# Side-chain changes in a minibinder against a *Fusobacterium nucleatum* protein

The target was the polymorphic toxin type 50 domain-containing protein from *Fusobacterium nucleatum*.

Target sequence: GINNTTQVTSQNPNASINKTQSGKVPLNVGKQGKHVVGHPNYIAGRSEVTDMQTASNILNDFQGTGQKIERDGKILKEIVDTQGKYTGVFVDEKTGQRSITSRFTIHYDSKGTAHIVPANPNPK

Starting minibinder sequence: SLRRFYEYYRRGRGYTSQEAYYMFREYYERRGLPLPSVFSSESDLNLFSSNDLFDSDDFEDLIDEYEQ

Folding the sequences together gives this model.
């Protein structure tokens, strides 16, 4: 055994004191608005989330639960399946075809925020 | 630049975001130019072969990060 394990002294005597509602990456409102019809930042032709509150709910309920996509040791994206709890419109970039989906990609950015984009309901 | 490939191929020519991104990488590779580490091909390519792994949001995020 390596000697460092014998001093697994709980060097965090404050760990239980720091239990808060922390740990959730907050929503990037500007980027999310690109996907919300009626938002000033809305861009037609992309996948659509019903409203900002739905995006916030998905982020809060599902971040950390999905398939992580990493680059250079950082999680860049996470694919979540809300199993019908939330729905959105996936728009296929190749065809423009629209379909209802309960699957979403959480996009994490370098500012420590995230935004939600509907994902293909029938991944290959 | 990455933004030029996005504007020309994704926005101008109607290629998918993934196709435009690969054209950017191929341009650098064909000329022997180094790619910044943010564009690691292993991380982008096929960890999960879902057909929505790289879209316009991903492209714009890379532009924002790379061309800050």
């Amino acid at each position: 055994g390596i000697n460092n394990t014998t001093q697994v002294t709980s060097q965090n005597p404050n760990a239980s004191i720091n239990k808060t509602q922390s740990g959730k990456v907050p929503l990037n409102v500007g980027k999310q608005g690109k996907h919300v019809v009626g938002h000033p930042n809305y861009i037609a032709g992309r996948s659509e989330v019903t409203d900002m509150q739905t995006a916030s709910n998905i982020l809060n309920d599902f971040q950390g639960t999905g398939q992580k996509i990493e680059r250079d040791g950082k999680i860049l994206k996470e694919i979540v399946d809300t199993q019908g709890k939330y729905t959105g419109v996936f728009v296929d970039e190749k065809t423009g075809q629209r379909s209802i989906t309960s699957r979403f990609t959480i996009h994490y950015d370098s500012k420590g925020t995230a935004h939600i984009v509907p994902a293909n309901p029938n991944p290959k | 630049s990455l933004r030029r490939f996005y504007e020309y191929y994704r926005r101008g020519r109607g290629y998918t975001s993934q196709e435009a991104y690969y054209m950017f990488r191929e341009y650098y590779e064909r000329r022997g130019l180094p790619l910044p580490s943010v564009f690691s091909s292993e991380s982008d390519l096929n960890l999960f072969s879902s057909n929505d792994l790289f879209d316009s949001d991903d492209f714009e995020d890379l532009i924002d990060e790379y061309e800050q």

All structures and effects on binding were computed rather than measured.

## Contacts around target Lys77, Glu93 and Arg71

The first design carried R10K+V38Y+D58N. In the starting binder, Arg10 formed a salt bridge with target Glu93, the Val38 backbone hydrogen-bonded to target Arg71, and Asp58 paired with target Lys77 while hydrogen-bonding to target His107. The combined mutation was predicted to compromise affinity for the target. No reliable bound structure emerged, and the loss could not be assigned to any one change.

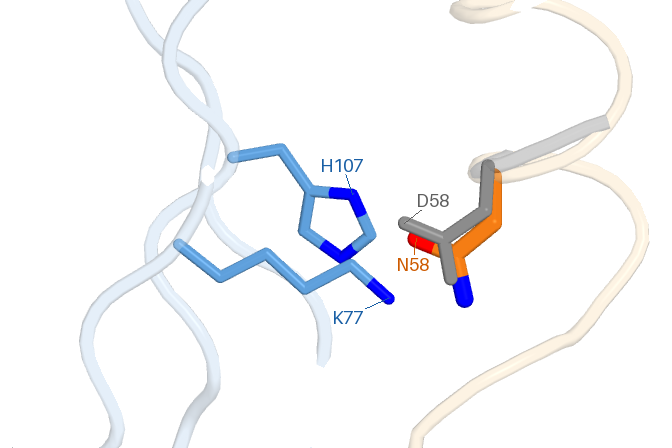
D58N beside target Lys77 and His107, with the old side chain in gray, the new one in orange and target residues in blue. Only one of the repeated predictions is pictured each time, with dashes for its possible hydrogen bonds; a bond that most other predictions lack is treated as absent in the text.

Design 2, T16R+D58G, altered the same aspartate along with binder Thr16, a loop residue resting against target Glu93 and Lys94. What the pair did was reduce predicted binding. The binder could not be placed with confidence. Glycine may have both removed the attraction to target Lys77 and loosened the binder's fourth helix, although its effect was not isolated.

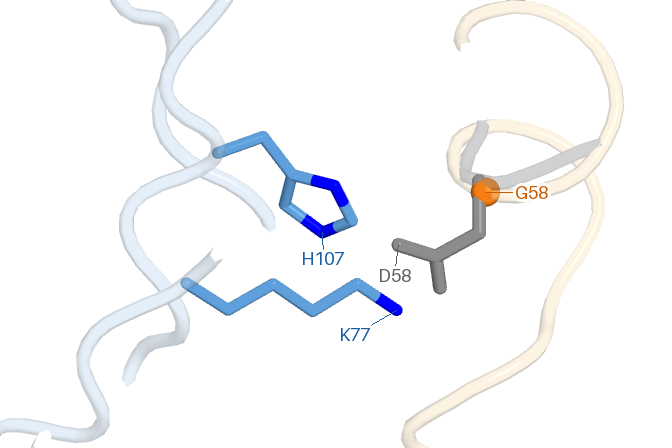
D58G beside target Lys77 and His107.

In design 3, S17R replaced a binder serine that hydrogen-bonded to target Glu93 through both backbone and side chain. Introducing it lowered modelled binding and left the pose uncertain. Although arginine complements glutamate in charge, this close arrangement probably required a small polar residue.

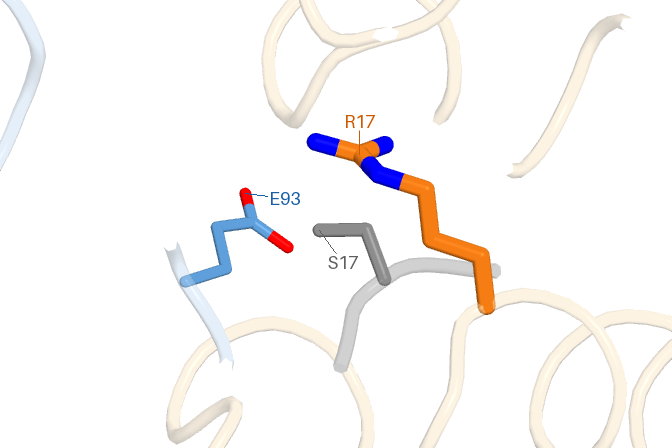
S17R, laid onto the earlier design's pose, beside target Glu93.

Binder Ser56, in the fourth helix, made similar hydrogen bonds to target Glu93, and design 4 tested S56L there. The predicted effect on affinity was detrimental. No dependable pose was obtained, but a larger, nonpolar side chain plausibly fitted poorly in these charged surroundings.

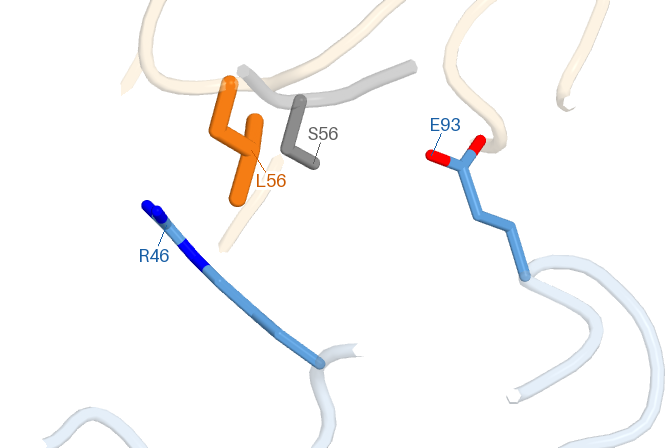
S56L with target Arg46 and Glu93.

Design 5, V38D+S50L, changed two binder loop residues: Val38, with its backbone bond to target Arg71, and Ser50, which had no persistent partner. The double mutation compromised computed affinity. Without a trustworthy pose, the cause remained unresolved.

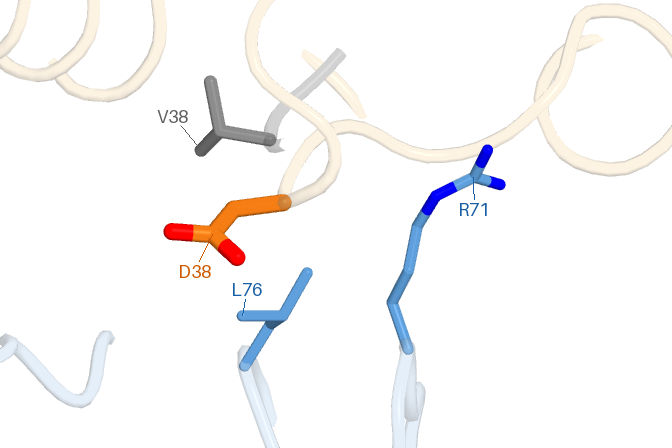
V38D with target Arg71 and Leu76.

Design 6, T16Q+S37H, replaced the binder threonine lying against target Glu93 and Lys94 and a serine that grazed target Asp72. Its net effect was to reduce predicted binding, so the starting sequence remained the running best. The pose was again uncertain. Both replacements of Thr16 had been longer residues, hinting at limited room, but neither was tested alone.

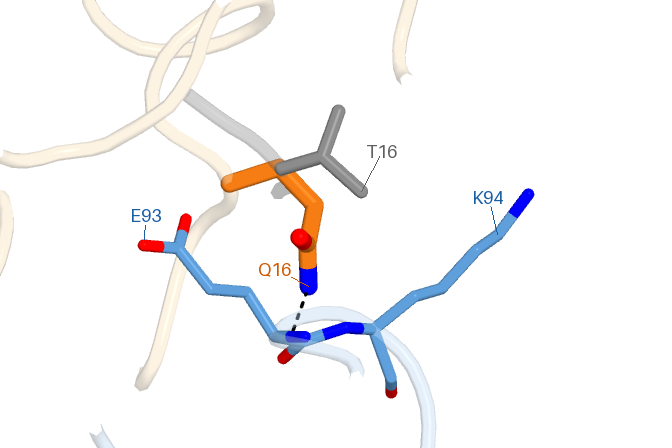
T16Q beside target Glu93 and Lys94.

## The binder's second helix and the loop facing target Lys77

Design 7 made the change E29R in the binder's second helix, where Glu29 had no lasting contact with the target. Introducing it raised predicted binding, and this design became the running best. Arg29 found no steady partner either, and binder Ser56 lost its side-chain hydrogen bond to target Glu93, so the contacts did not explain the gain.

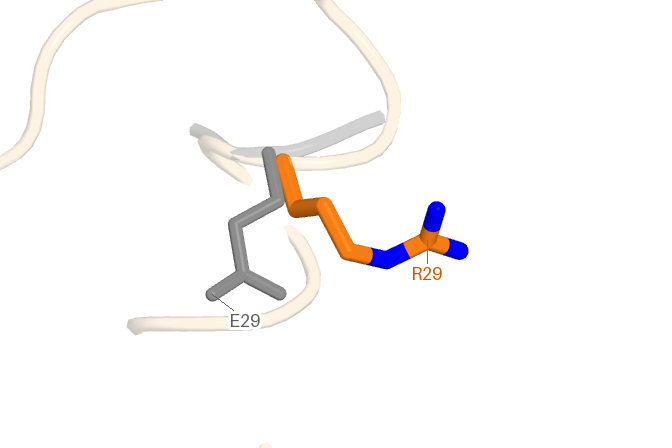
E29R, with the old binder laid onto the new pose and no target residue near enough to draw.

Design 8 added Y22F at another position on that helix without a steady target contact. No appreciable effect on affinity was predicted, and the change was not kept. Phe22 likewise stayed out of the interface, consistent with a dispensable tyrosine hydroxyl, although some packing shifted elsewhere.

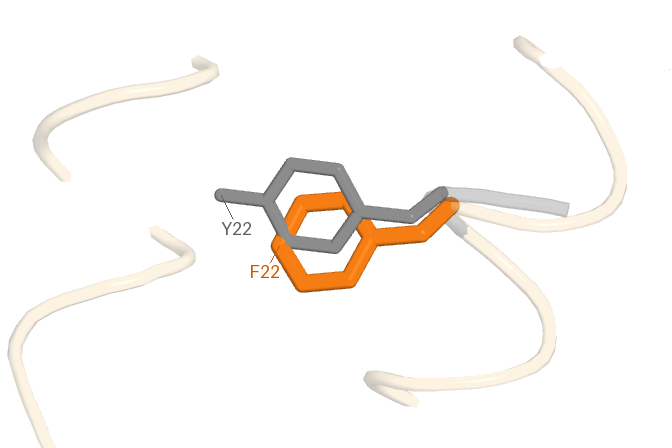
Y22F, with no target residue near enough to draw.

Design 9 carried E7D+L53D. Binder Glu7 had no regular partner, whereas the backbone of binder Leu53 hydrogen-bonded to target Lys77. The double mutation boosted predicted affinity, and both changes joined E29R in the running best. Asp53 kept the backbone bond and lay against target Ile79, while Asp7 remained unengaged. Binder Ser41 and Asp55 gained hydrogen bonds to target Asp72 and His107, respectively. An acid may have suited the basic neighbourhood of target Lys77 and Arg103, but the two changes were not separated.

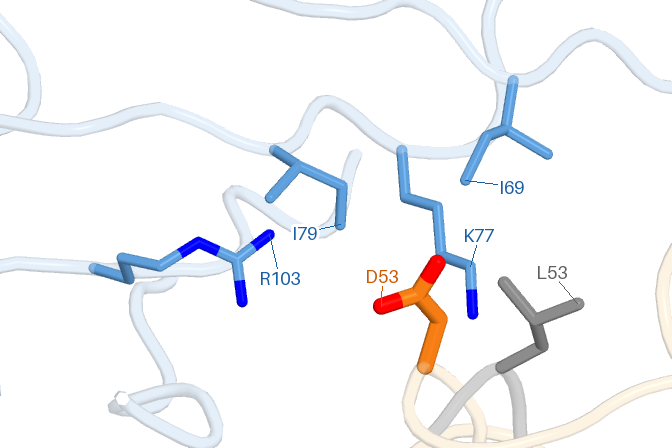
L53D among target Ile69, Lys77, Ile79 and Arg103.

## Acidic binder residues and the target's basic surface

Design 10, D52S+S56E, altered binder Asp52, which hydrogen-bonded to the backbone of target Lys124, and binder Ser56, which now leaned on target Arg46. The computed effect on affinity was detrimental. Ser52 hydrogen-bonded to target Lys77 and touched target Ile69 and Ile79. Glu56 formed a salt bridge with target Arg46 but also approached target Glu93. That repulsion, or the lost contacts of binder Asp55 with target His107 and Val117, may have outweighed the gains.

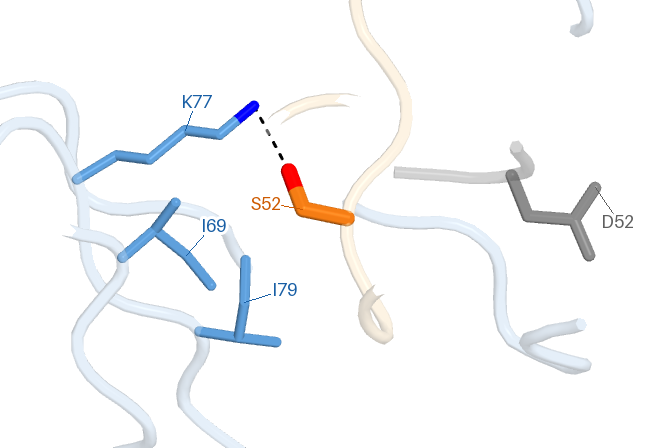
D52S with target Ile69, Lys77 and Ile79, the old binder laid onto the new pose.

Design 11 combined F54V+E60Y. Binder Phe54 only brushed target Lys77, whereas binder Glu60 formed salt bridges with target Lys34 and Arg46. The mutations were predicted to compromise affinity. Val54 remained marginal, and Tyr60 merely rested on target Arg46, making the loss of charge pairing the likelier cause.

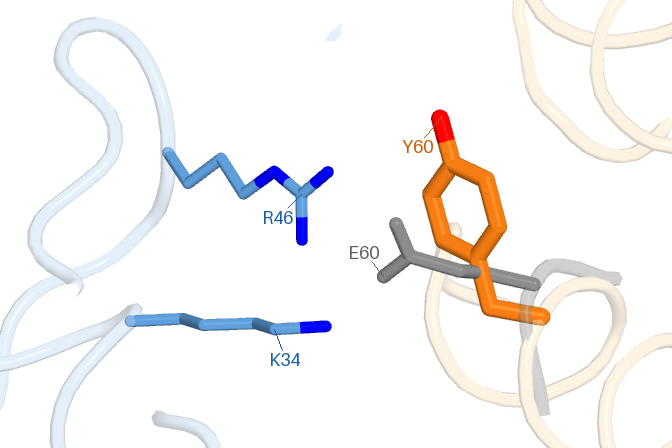
E60Y beside target Lys34 and Arg46.

Design 12, D44Y+E60Y, coupled the same Glu60 change with replacement of binder Asp44, the third-helix salt-bridge partner of target Arg71. What this did was reduce predicted binding sharply. Tyr44 lay against target Arg71 and Leu76, while Tyr60 scarcely reached target Arg46. Aromatic packing apparently could not replace polar interactions at both sites.

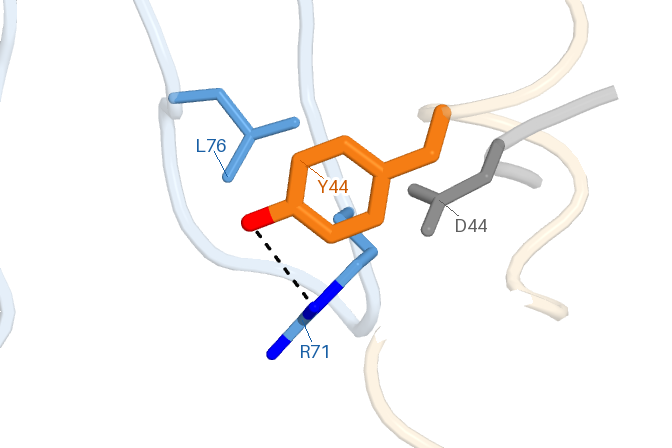
D44Y beside target Arg71 and Leu76.

In design 13, D55T replaced a binder loop aspartate that hydrogen-bonded to target His107 and packed against target Val117. Introducing it lowered modelled binding. Thr55 made only glancing contact with target Glu93 and His107, the binder shifted, and its hydrogen bonds to target Asp72 and Lys124 disappeared. In this background, little seemed to compensate for those losses.

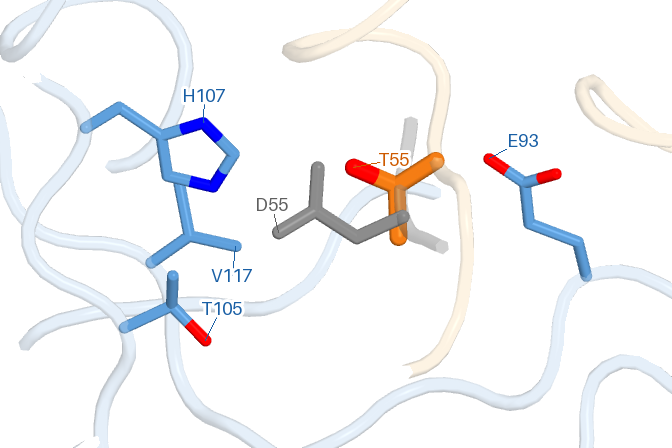
D55T among target Glu93, Thr105, His107 and Val117.

Design 14 carried A20I+D44N+D55T. Binder Ala20 had no stable target contact, Asp44 paired with target Arg71, and Asp55 engaged target His107 and Val117. Together, the changes boosted predicted binding, and all three entered the running best. Ile20 made no steady contact, Asn44 hydrogen-bonded to target Arg71, and Thr55 skimmed target Glu93. The pose shifted, giving binder Asn46 a hydrogen bond to the backbone of target Glu70 and binder Asn51 one to target Gln67. Since D55T alone had been unfavorable, one or both of its companions presumably enabled a better fit.

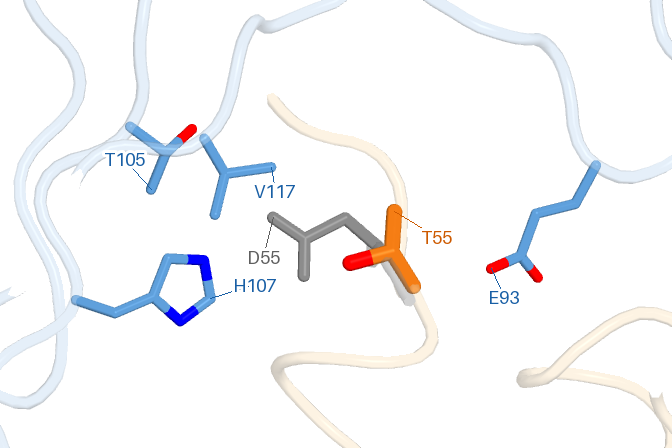
D55T in design 14, with target Glu93, Thr105, His107 and Val117.

## The binder's first and second helices

Design 15 tested F5E in the binder's first helix, where Phe5 had no sustained contact with the target. Introducing it lowered predicted binding. Glu5 had no such contact either, so the interface offered no explanation; the phenylalanine may have supported the binder's own fold.

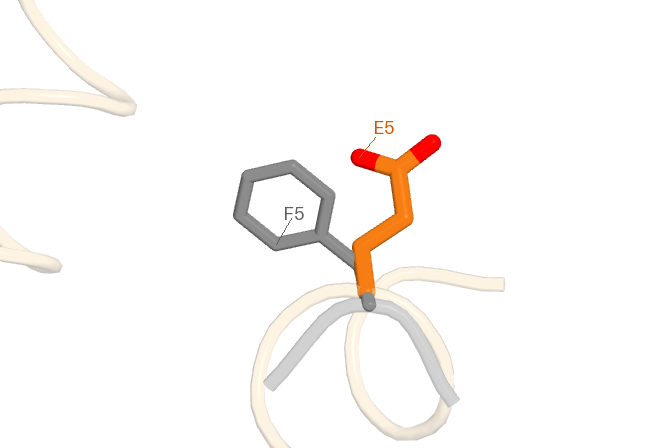
F5E, with no target residue near enough to draw.

Design 16, Q18R+Y22F, changed two second-helix residues that lacked steady target partners. The expected effect on affinity was negligible, and the running best was retained. Neither new side chain engaged the target. Binder Arg10 lost its salt bridge with target Glu93, suggesting that this pairing was not essential here.

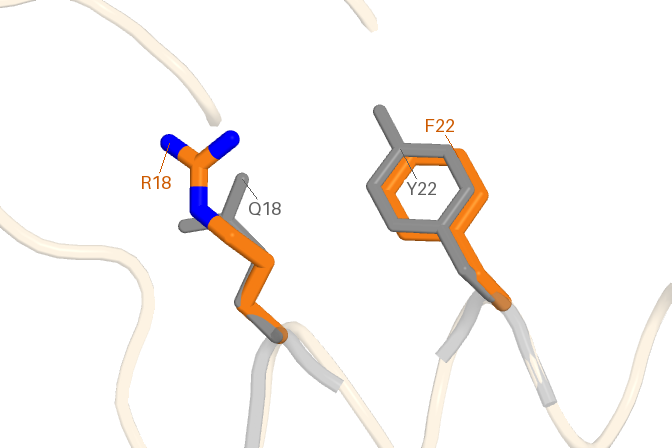
Q18R+Y22F, with no target residue near enough to draw.

## Contacts around target Gln67, Arg103 and Lys31

Design 17 carried N51R+F54L. Binder Asn51 hydrogen-bonded to target Gln67 and, through its backbone, to target Arg103, while binder Phe54 lightly touched target Glu93. The double mutation compromised predicted affinity. Leu54 stayed peripheral, but Arg51 moved to target Pro123 and Lys124, and binder Asp52 exchanged target Lys77 and Thr105 for a salt bridge with target Arg103. The long arginine probably disturbed the loop's polar network.

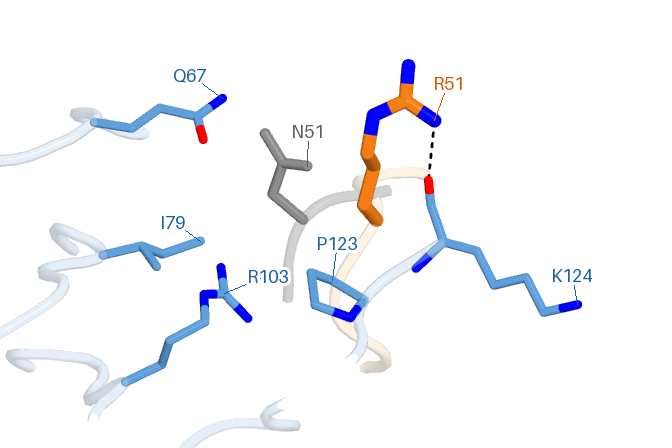
N51R among target Gln67, Ile79, Arg103, Pro123 and Lys124.

Design 18, N46E+N51D+E60I, replaced the binder asparagines bonded to the target's Glu70 backbone and Gln67, along with the glutamate bridging target Lys34 and Arg46. Its overall effect was to reduce computed binding greatly, and no credible pose was found. Glutamate cannot normally donate a hydrogen bond as asparagine does, nor can aspartate, and isoleucine cannot form salt bridges, so any of the changes could have contributed.

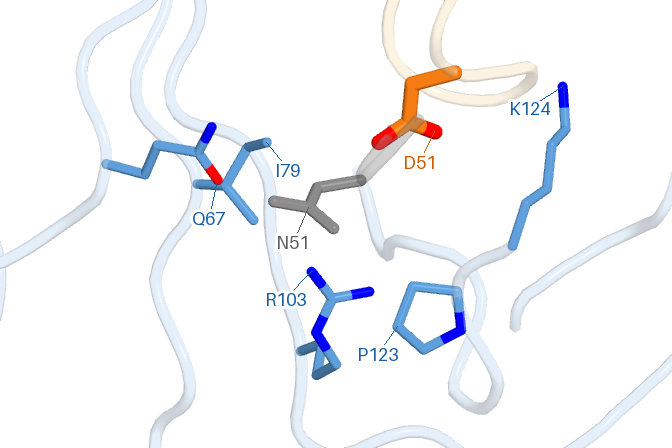
N51D, laid onto the earlier design's pose, with target Gln67, Ile79, Arg103, Pro123 and Lys124.

In design 19, D64A replaced a fourth-helix aspartate that formed a salt bridge with target Lys31. Introducing it left predicted binding essentially intact, and it was not carried forward. Ala64 had no steady partner, and binder Asp61 also lost its bridge to target Lys31, implying that pairing with this lysine contributed little.

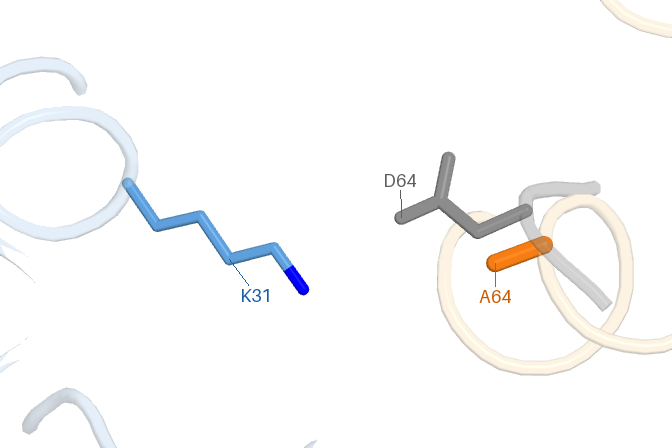
D64A beside target Lys31.

## The interface as a whole

The best design overall was design 14, which carried E7D+A20I+E29R+D44N+L53D+D55T. It had a confidently modelled interface and was predicted to bind far better than the starting binder.

Final sequence: SLRRFYDYYRRGRGYTSQEIYYMFREYYRRRGLPLPSVFSSESNLNLFSSNDDFTSDDFEDLIDEYEQ

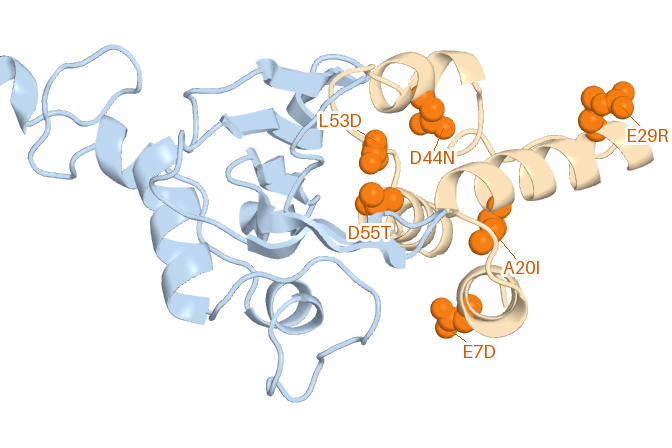
The final complex, with the target in pale blue, the binder in pale orange and side chains that differ from the start as orange spheres.

The predictions favored an acidic fourth helix against the target's basic surface. Binder Asp58 paired with target Lys77, and binder Glu60 with target Lys34 and Arg46. Every design that replaced either acid fared worse, though always with other changes present. Binder Asp57 hydrogen-bonded to target His35 and His115 but was never varied, whereas binder Asp64 appeared dispensable.

Elsewhere, the predictions favored compact polar side chains: binder Thr16, Ser17 and Ser56 around target Glu93, and asparagines at binder positions 44, 46 and 51 facing target Arg71, Glu70 and Gln67, respectively. In the adjoining loop, binder Asp52 engaged target Lys77 and Thr105, and binder Asp53 ended up against target Phe90. Arg29 and Phe5 were preferred in the binder despite lacking steady target contacts. The predictions argued against enlarging the binder residues around target Glu93, exchanging the acid at position 60 for an aromatic or nonpolar group, placing a charge at position 51, or adopting D55T without its accompanying changes.